Designing an antibody Fv against a bacterial pyrophosphokinase

The target is 2-amino-4-hydroxy-6-hydroxymethyldihydropteridine pyrophosphokinase: MRCFLCLGSNVGRREDHIARALSLLNDRGLKIIRSSRLYETKPVEVNDEQENYLNMVVEGSFGGGAFDLLDICREVERSLGRTRPYRHAPRTMDIDILLIEGIEIMDEHLTVPHPLMEERAFVLYPLAEIAPDLILPSGRTASDVKNGMKDDEIVVILDR

The starting Fv, numbered sequentially along each chain: VH: EVKLEESGGGLVQPGGSMKLSCAASGFKLYRHRMDWVRQSPEKGLEWVAEIGNKYPKSATNYAESVKGRFTISRDDSRSVVYLQMNNLKPEDTGIYYCTGQASEYWGQGTTLTVSS VL: DIVLTQSPASLAVSLGQRATISCRASESVNIFVLNFLNWFQQKAGQPPKFLIYAASFRDSGVPARFSGSGSGTDFSLIIHPVEEDDTAVYFCQQGQIEPTTFGGGTKLEIK

All structures and outcomes here come from computer predictions, not laboratory measurements.

Trial 1. Light-chain L34F changes a CDR-L1 leucine that touches target E15, I18, A19, L38 and M56. The mutation is expected to help and becomes the template. Phenylalanine gives up M56 but reaches L22, suggesting that a larger nonpolar side chain fits this helix better.

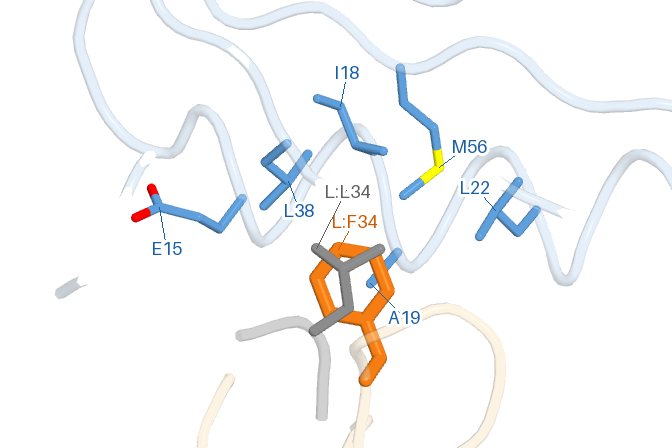
Light-chain L34F near target I18, A19 and L22, with the old side chain gray, the new one orange and target residues blue. Dashes in these pictures mark polar contacts in a single prediction; the text counts only contacts that most of the models share.

Trial 2. Heavy-chain R31I+Y55F alters CDR-H1 and CDR-H2. R31 forms a salt bridge with target E75, while Y55 lies against target F62, G64 and I72 and hydrogen-bonds to D68. The pair comes out behind in the prediction and is dropped. Both replacements make nonpolar contacts but lose the bonds to acidic residues, and either loss could matter.

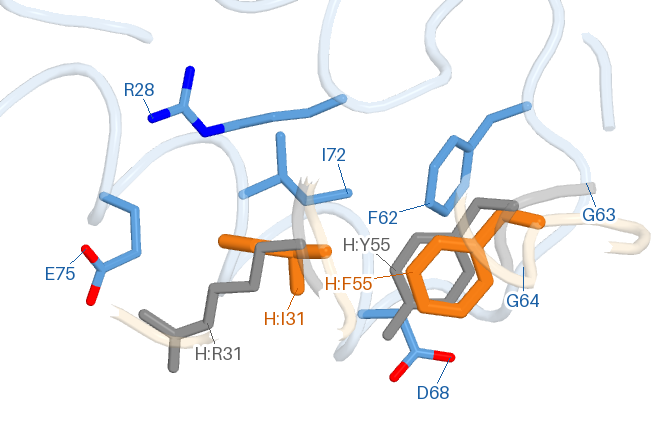
Heavy-chain R31I+Y55F near target F62, D68, I72 and E75.

Trial 3. Heavy-chain H32F+Y55S replaces the same tyrosine and a CDR-H1 histidine that hydrogen-bonds to target D27 and touches R28. This is a far poorer predicted binder, so the template stays. No reliable placement on the target emerges. Phenylalanine cannot supply the histidine's hydrogen bond, a possible cause, though neither mutation is isolated.

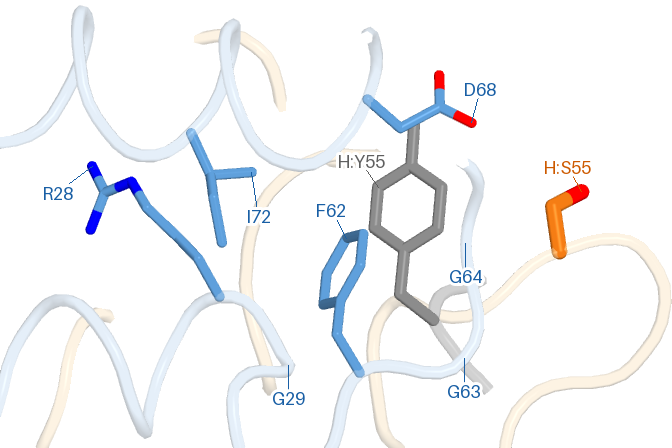
Heavy-chain Y55S, overlaid on the template's pose, near target F62, D68 and I72.

Trial 4. Heavy-chain R31L + light-chain F32L changes the arginine paired with target E75 and a CDR-L1 ring resting on target strand residues I32, R34 and S35. The variant falls far behind in the prediction and is discarded. Heavy-chain L31 touches target I72 and E75 without a salt bridge, and light-chain L32 misses target R34. Lost charge pairing, reduced strand coverage or both may be responsible.

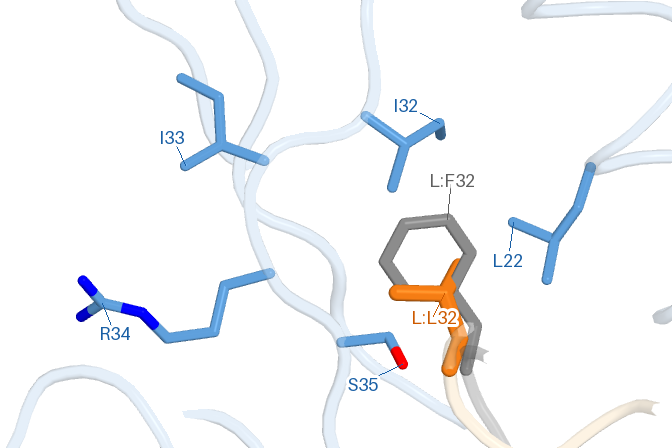
Light-chain F32L near target I32, R34 and S35.

Trial 5. Light-chain V33Q+R58Y replaces a CDR-L1 valine touching target R37 and L38, and a CDR-L2 arginine close to the like-charged target R13. Predicted binding is about the same, and the template stays. Light-chain Q33 hydrogen-bonds to the target S36 backbone but leaves L38, while light-chain Y58 rests against target R13. Gains and losses may cancel.

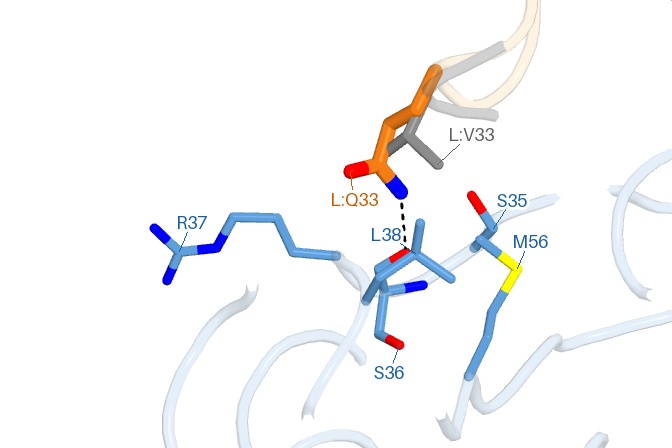
Light-chain V33Q near target S36, R37 and L38.

Trial 6. Heavy-chain N53Y changes a CDR-H2 asparagine that hydrogen-bonds to the backbone of target R28. The mutation is expected to hurt greatly and is not kept. Tyrosine touches target R28 and I72 but loses that bond. A backbone partner has little freedom to move, so a short polar side chain probably suits it better than a long ring.

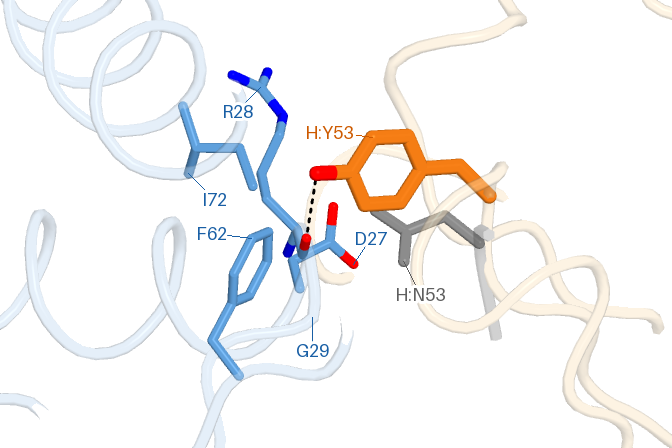
Heavy-chain N53Y near target R28 and I72.

Trial 7. Light-chain F36W enlarges a CDR-L1 ring lying on target A19 and L22. It comes out ahead in the prediction and joins the template. Tryptophan touches the same residues, so the contacts do not fully explain the gain. Its broader ring may cover this nonpolar helix face more completely.

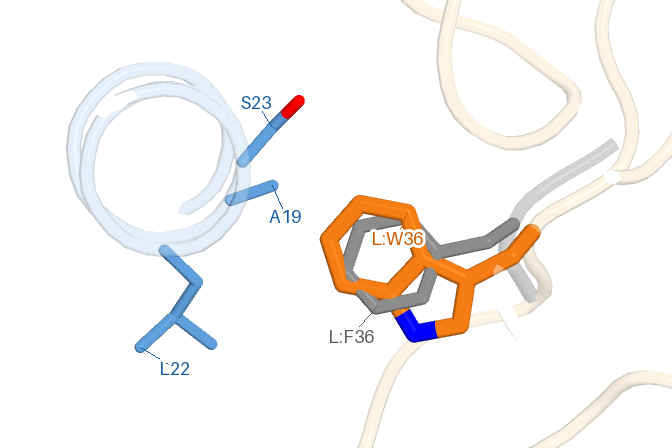
Light-chain F36W near target A19, L22 and S23.

Trial 8. Heavy-chain Y55K + light-chain Y53F changes two tyrosines. The first touches target F62 and G64 and bonds to D68, while the second, in the framework, touches target A19 and R20. The prediction hardly moves, and neither mutation is kept. Lysine trades the ring's contacts for a salt bridge with target D68, perhaps an even exchange. Phenylalanine keeps its contacts and adds target S23.

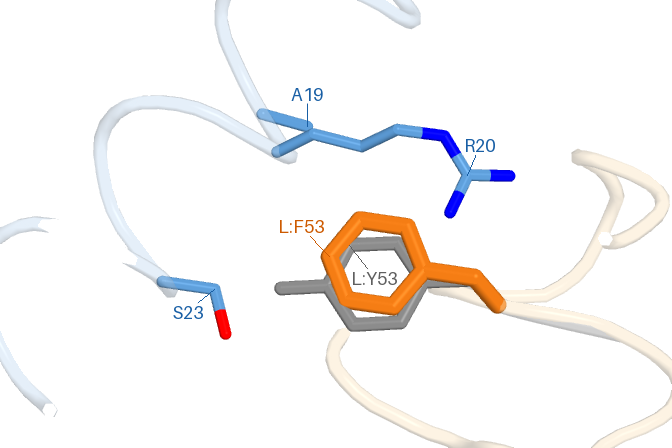
Light-chain Y53F near target A19, R20 and S23.

Trial 9. Light-chain F34R+D59Q replaces the ring on target E15, I18, A19 and L22, and a CDR-L2 aspartate salt-bridged to target R20. The result is a much poorer predicted binder and is set aside. Its position on the target is uncertain. Putting charge on a largely nonpolar patch and removing a salt bridge are both plausible costs.

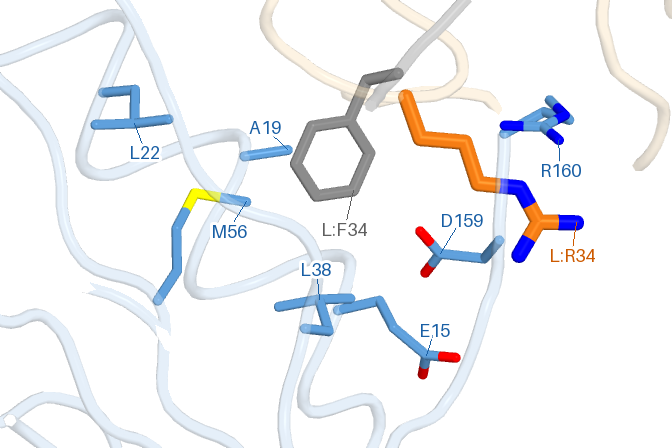
Light-chain F34R near target E15, A19 and L22.

Trial 10. Heavy-chain Y55R + light-chain W36G changes the tyrosine beside target F62 and D68 and the tryptophan on target A19 and L22. Together they are expected to hurt badly, and the template stays. No dependable binding pose is found. Glycine removes the whole side chain where extra bulk was favored, making it the likelier cause, although arginine may contribute.

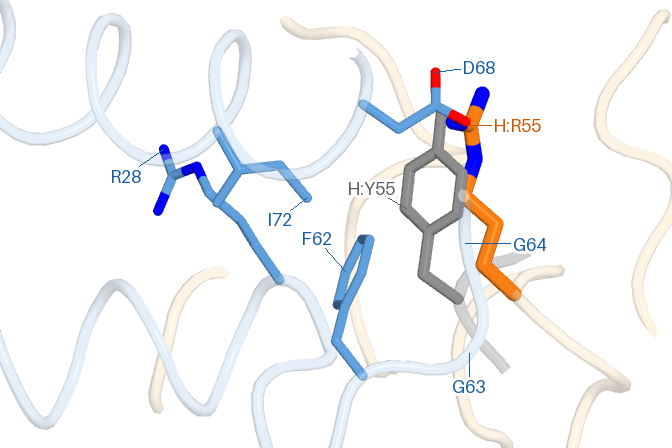
Heavy-chain Y55R near target F62, G64 and D68.

Trial 11. Heavy-chain Y55A+Q101N shortens that tyrosine and a CDR-H3 glutamine that touches target L24 and bonds to D27 and R28. The pair comes out about level in the prediction and is not adopted. Alanine only grazes target G63 and G64, while asparagine keeps the hydrogen bonds but loses L24. The tyrosine seems dispensable here, though a new salt bridge from heavy-chain R31 to target D71 may compensate.

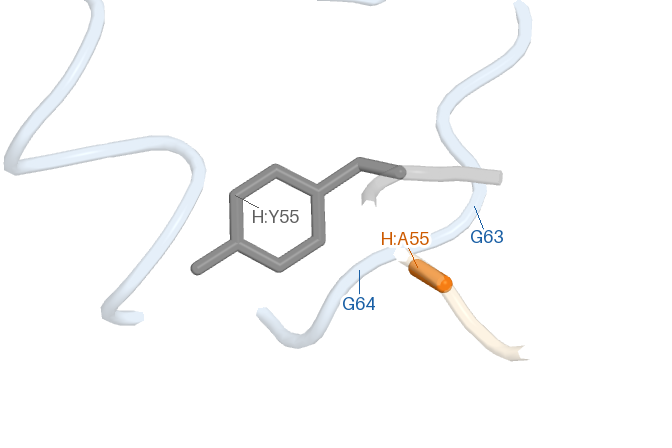
Heavy-chain Y55A near target G63 and G64, with the template overlaid on the variant's pose.

Trial 12. Heavy-chain H32N + light-chain Y53W replaces the histidine bonded to target D27 and the tyrosine on target A19 and R20. This poorer predicted binder is dropped. Asparagine scarcely reaches target D27 and R28, and tryptophan loses A19. As in trial 3, losing the histidine's bond may matter, but a second mutation again clouds the inference.

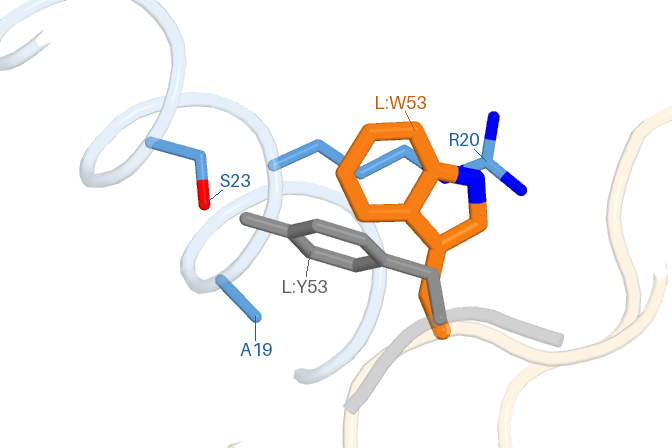
Light-chain Y53W near target A19, R20 and S23.

Trial 13. Heavy-chain P56V + light-chain V33E changes a CDR-H2 proline that brushes target G29 and G63, and the valine now touching target R37, L38 and M56. The pair gives a better predicted binder and becomes the template. Heavy-chain V56 settles against target G29. Light-chain E33 gains a salt bridge and a backbone hydrogen bond with target R160. The neutral glutamine of trial 5 makes no such bridge, so charge may matter, but the credit cannot be divided.

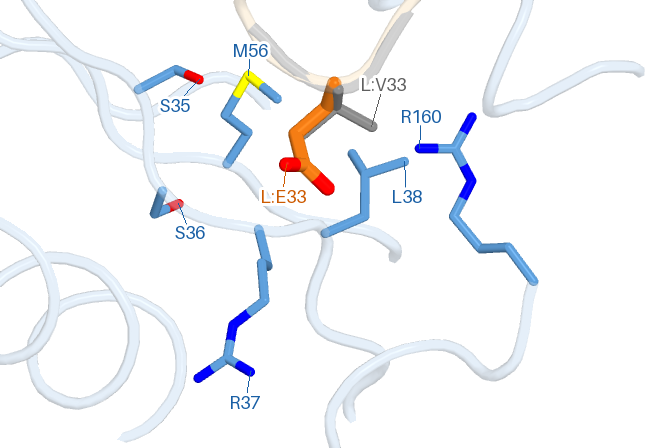
Light-chain V33E near target R37, M56 and R160.

Trial 14. Heavy-chain E104D shortens a CDR-H3 glutamate with no consistent target contact in the template. It is expected to make little difference and is not kept. Aspartate forms a salt bridge with target R20, while light-chain R58 loses its backbone hydrogen bond to that residue. One interaction may simply replace the other.

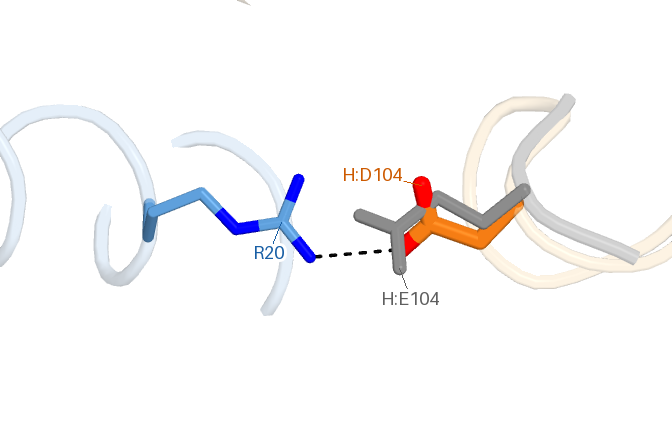
Heavy-chain E104D near target R20.

Trial 15. Heavy-chain R33N changes a CDR-H1 arginine whose backbone hydrogen-bonds to that of target D27. Predicted binding is essentially unchanged, so the template stays. Asparagine preserves this bond and adds bonds to the backbone of target N26 and D27. These may gain little because polar groups must give up water to form them.

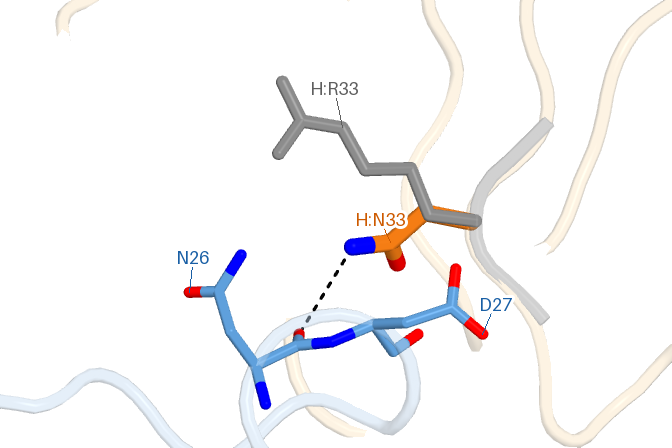
Heavy-chain R33N near target N26 and D27.

Trial 16. Heavy-chain N53Y + light-chain F34T replaces the asparagine bonded to the target R28 backbone and the ring on target E15, I18, A19 and L22. The variant comes out far behind in the prediction and is discarded. It cannot be placed reliably on the target. Heavy-chain N53Y is costly alone in trial 6, so the effect of the small threonine is unknown.

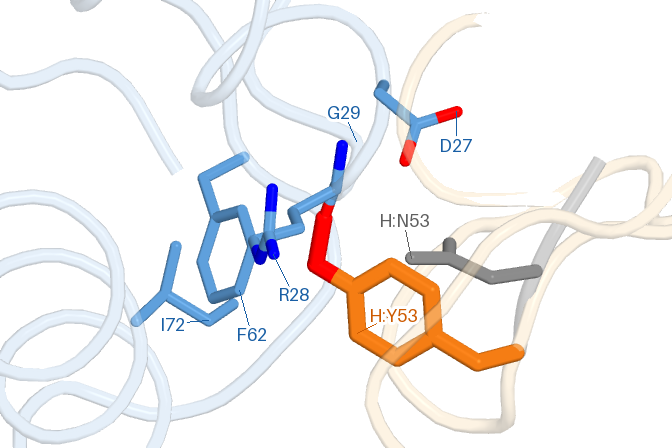
Heavy-chain N53Y near target R28 and I72.

The best design is the template from trial 13, carrying heavy-chain P56V and light-chain V33E+L34F+F36W. It is a far better predicted binder than the starting Fv, with a confidently modelled interface.

Its sequence: VH: EVKLEESGGGLVQPGGSMKLSCAASGFKLYRHRMDWVRQSPEKGLEWVAEIGNKYVKSATNYAESVKGRFTISRDDSRSVVYLQMNNLKPEDTGIYYCTGQASEYWGQGTTLTVSS VL: DIVLTQSPASLAVSLGQRATISCRASESVNIFEFNWLNWFQQKAGQPPKFLIYAASFRDSGVPARFSGSGSGTDFSLIIHPVEEDDTAVYFCQQGQIEPTTFGGGTKLEIK

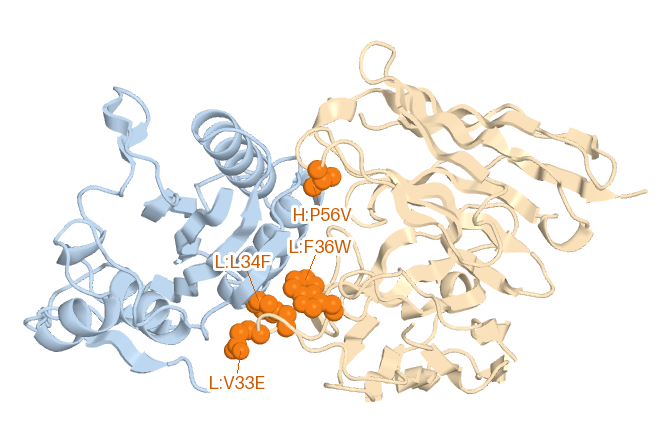
The final complex, with the target pale blue, the binder pale orange and side chains that differ from the start as orange spheres.

The predictions favor large aromatic side chains on the target helix around I18, A19 and L22, specifically phenylalanine at light-chain 34 and tryptophan at light-chain 36. They also favor keeping the short polar heavy-chain N53 against the target R28 backbone. These preferences have the clearest support, since each rests on a single mutation.

Paired mutations give weaker support to an acid at light-chain 33 facing target R160, together with valine at heavy-chain 56 against target G29. They also argue for retaining heavy-chain R31 near target E75, heavy-chain H32 at target D27, light-chain F32 on the target strand, and light-chain D59 at target R20. Heavy-chain 33, 101 and 104 accept the polar replacements tried, and heavy-chain 55 accepts lysine or alanine in the combinations tested.

The predictions disfavor exchanging a well-placed polar bond for nonpolar bulk, and probably also shrinking or charging the rings on the helix. Extra hydrogen bonds or salt bridges do not by themselves ensure a better predicted binder.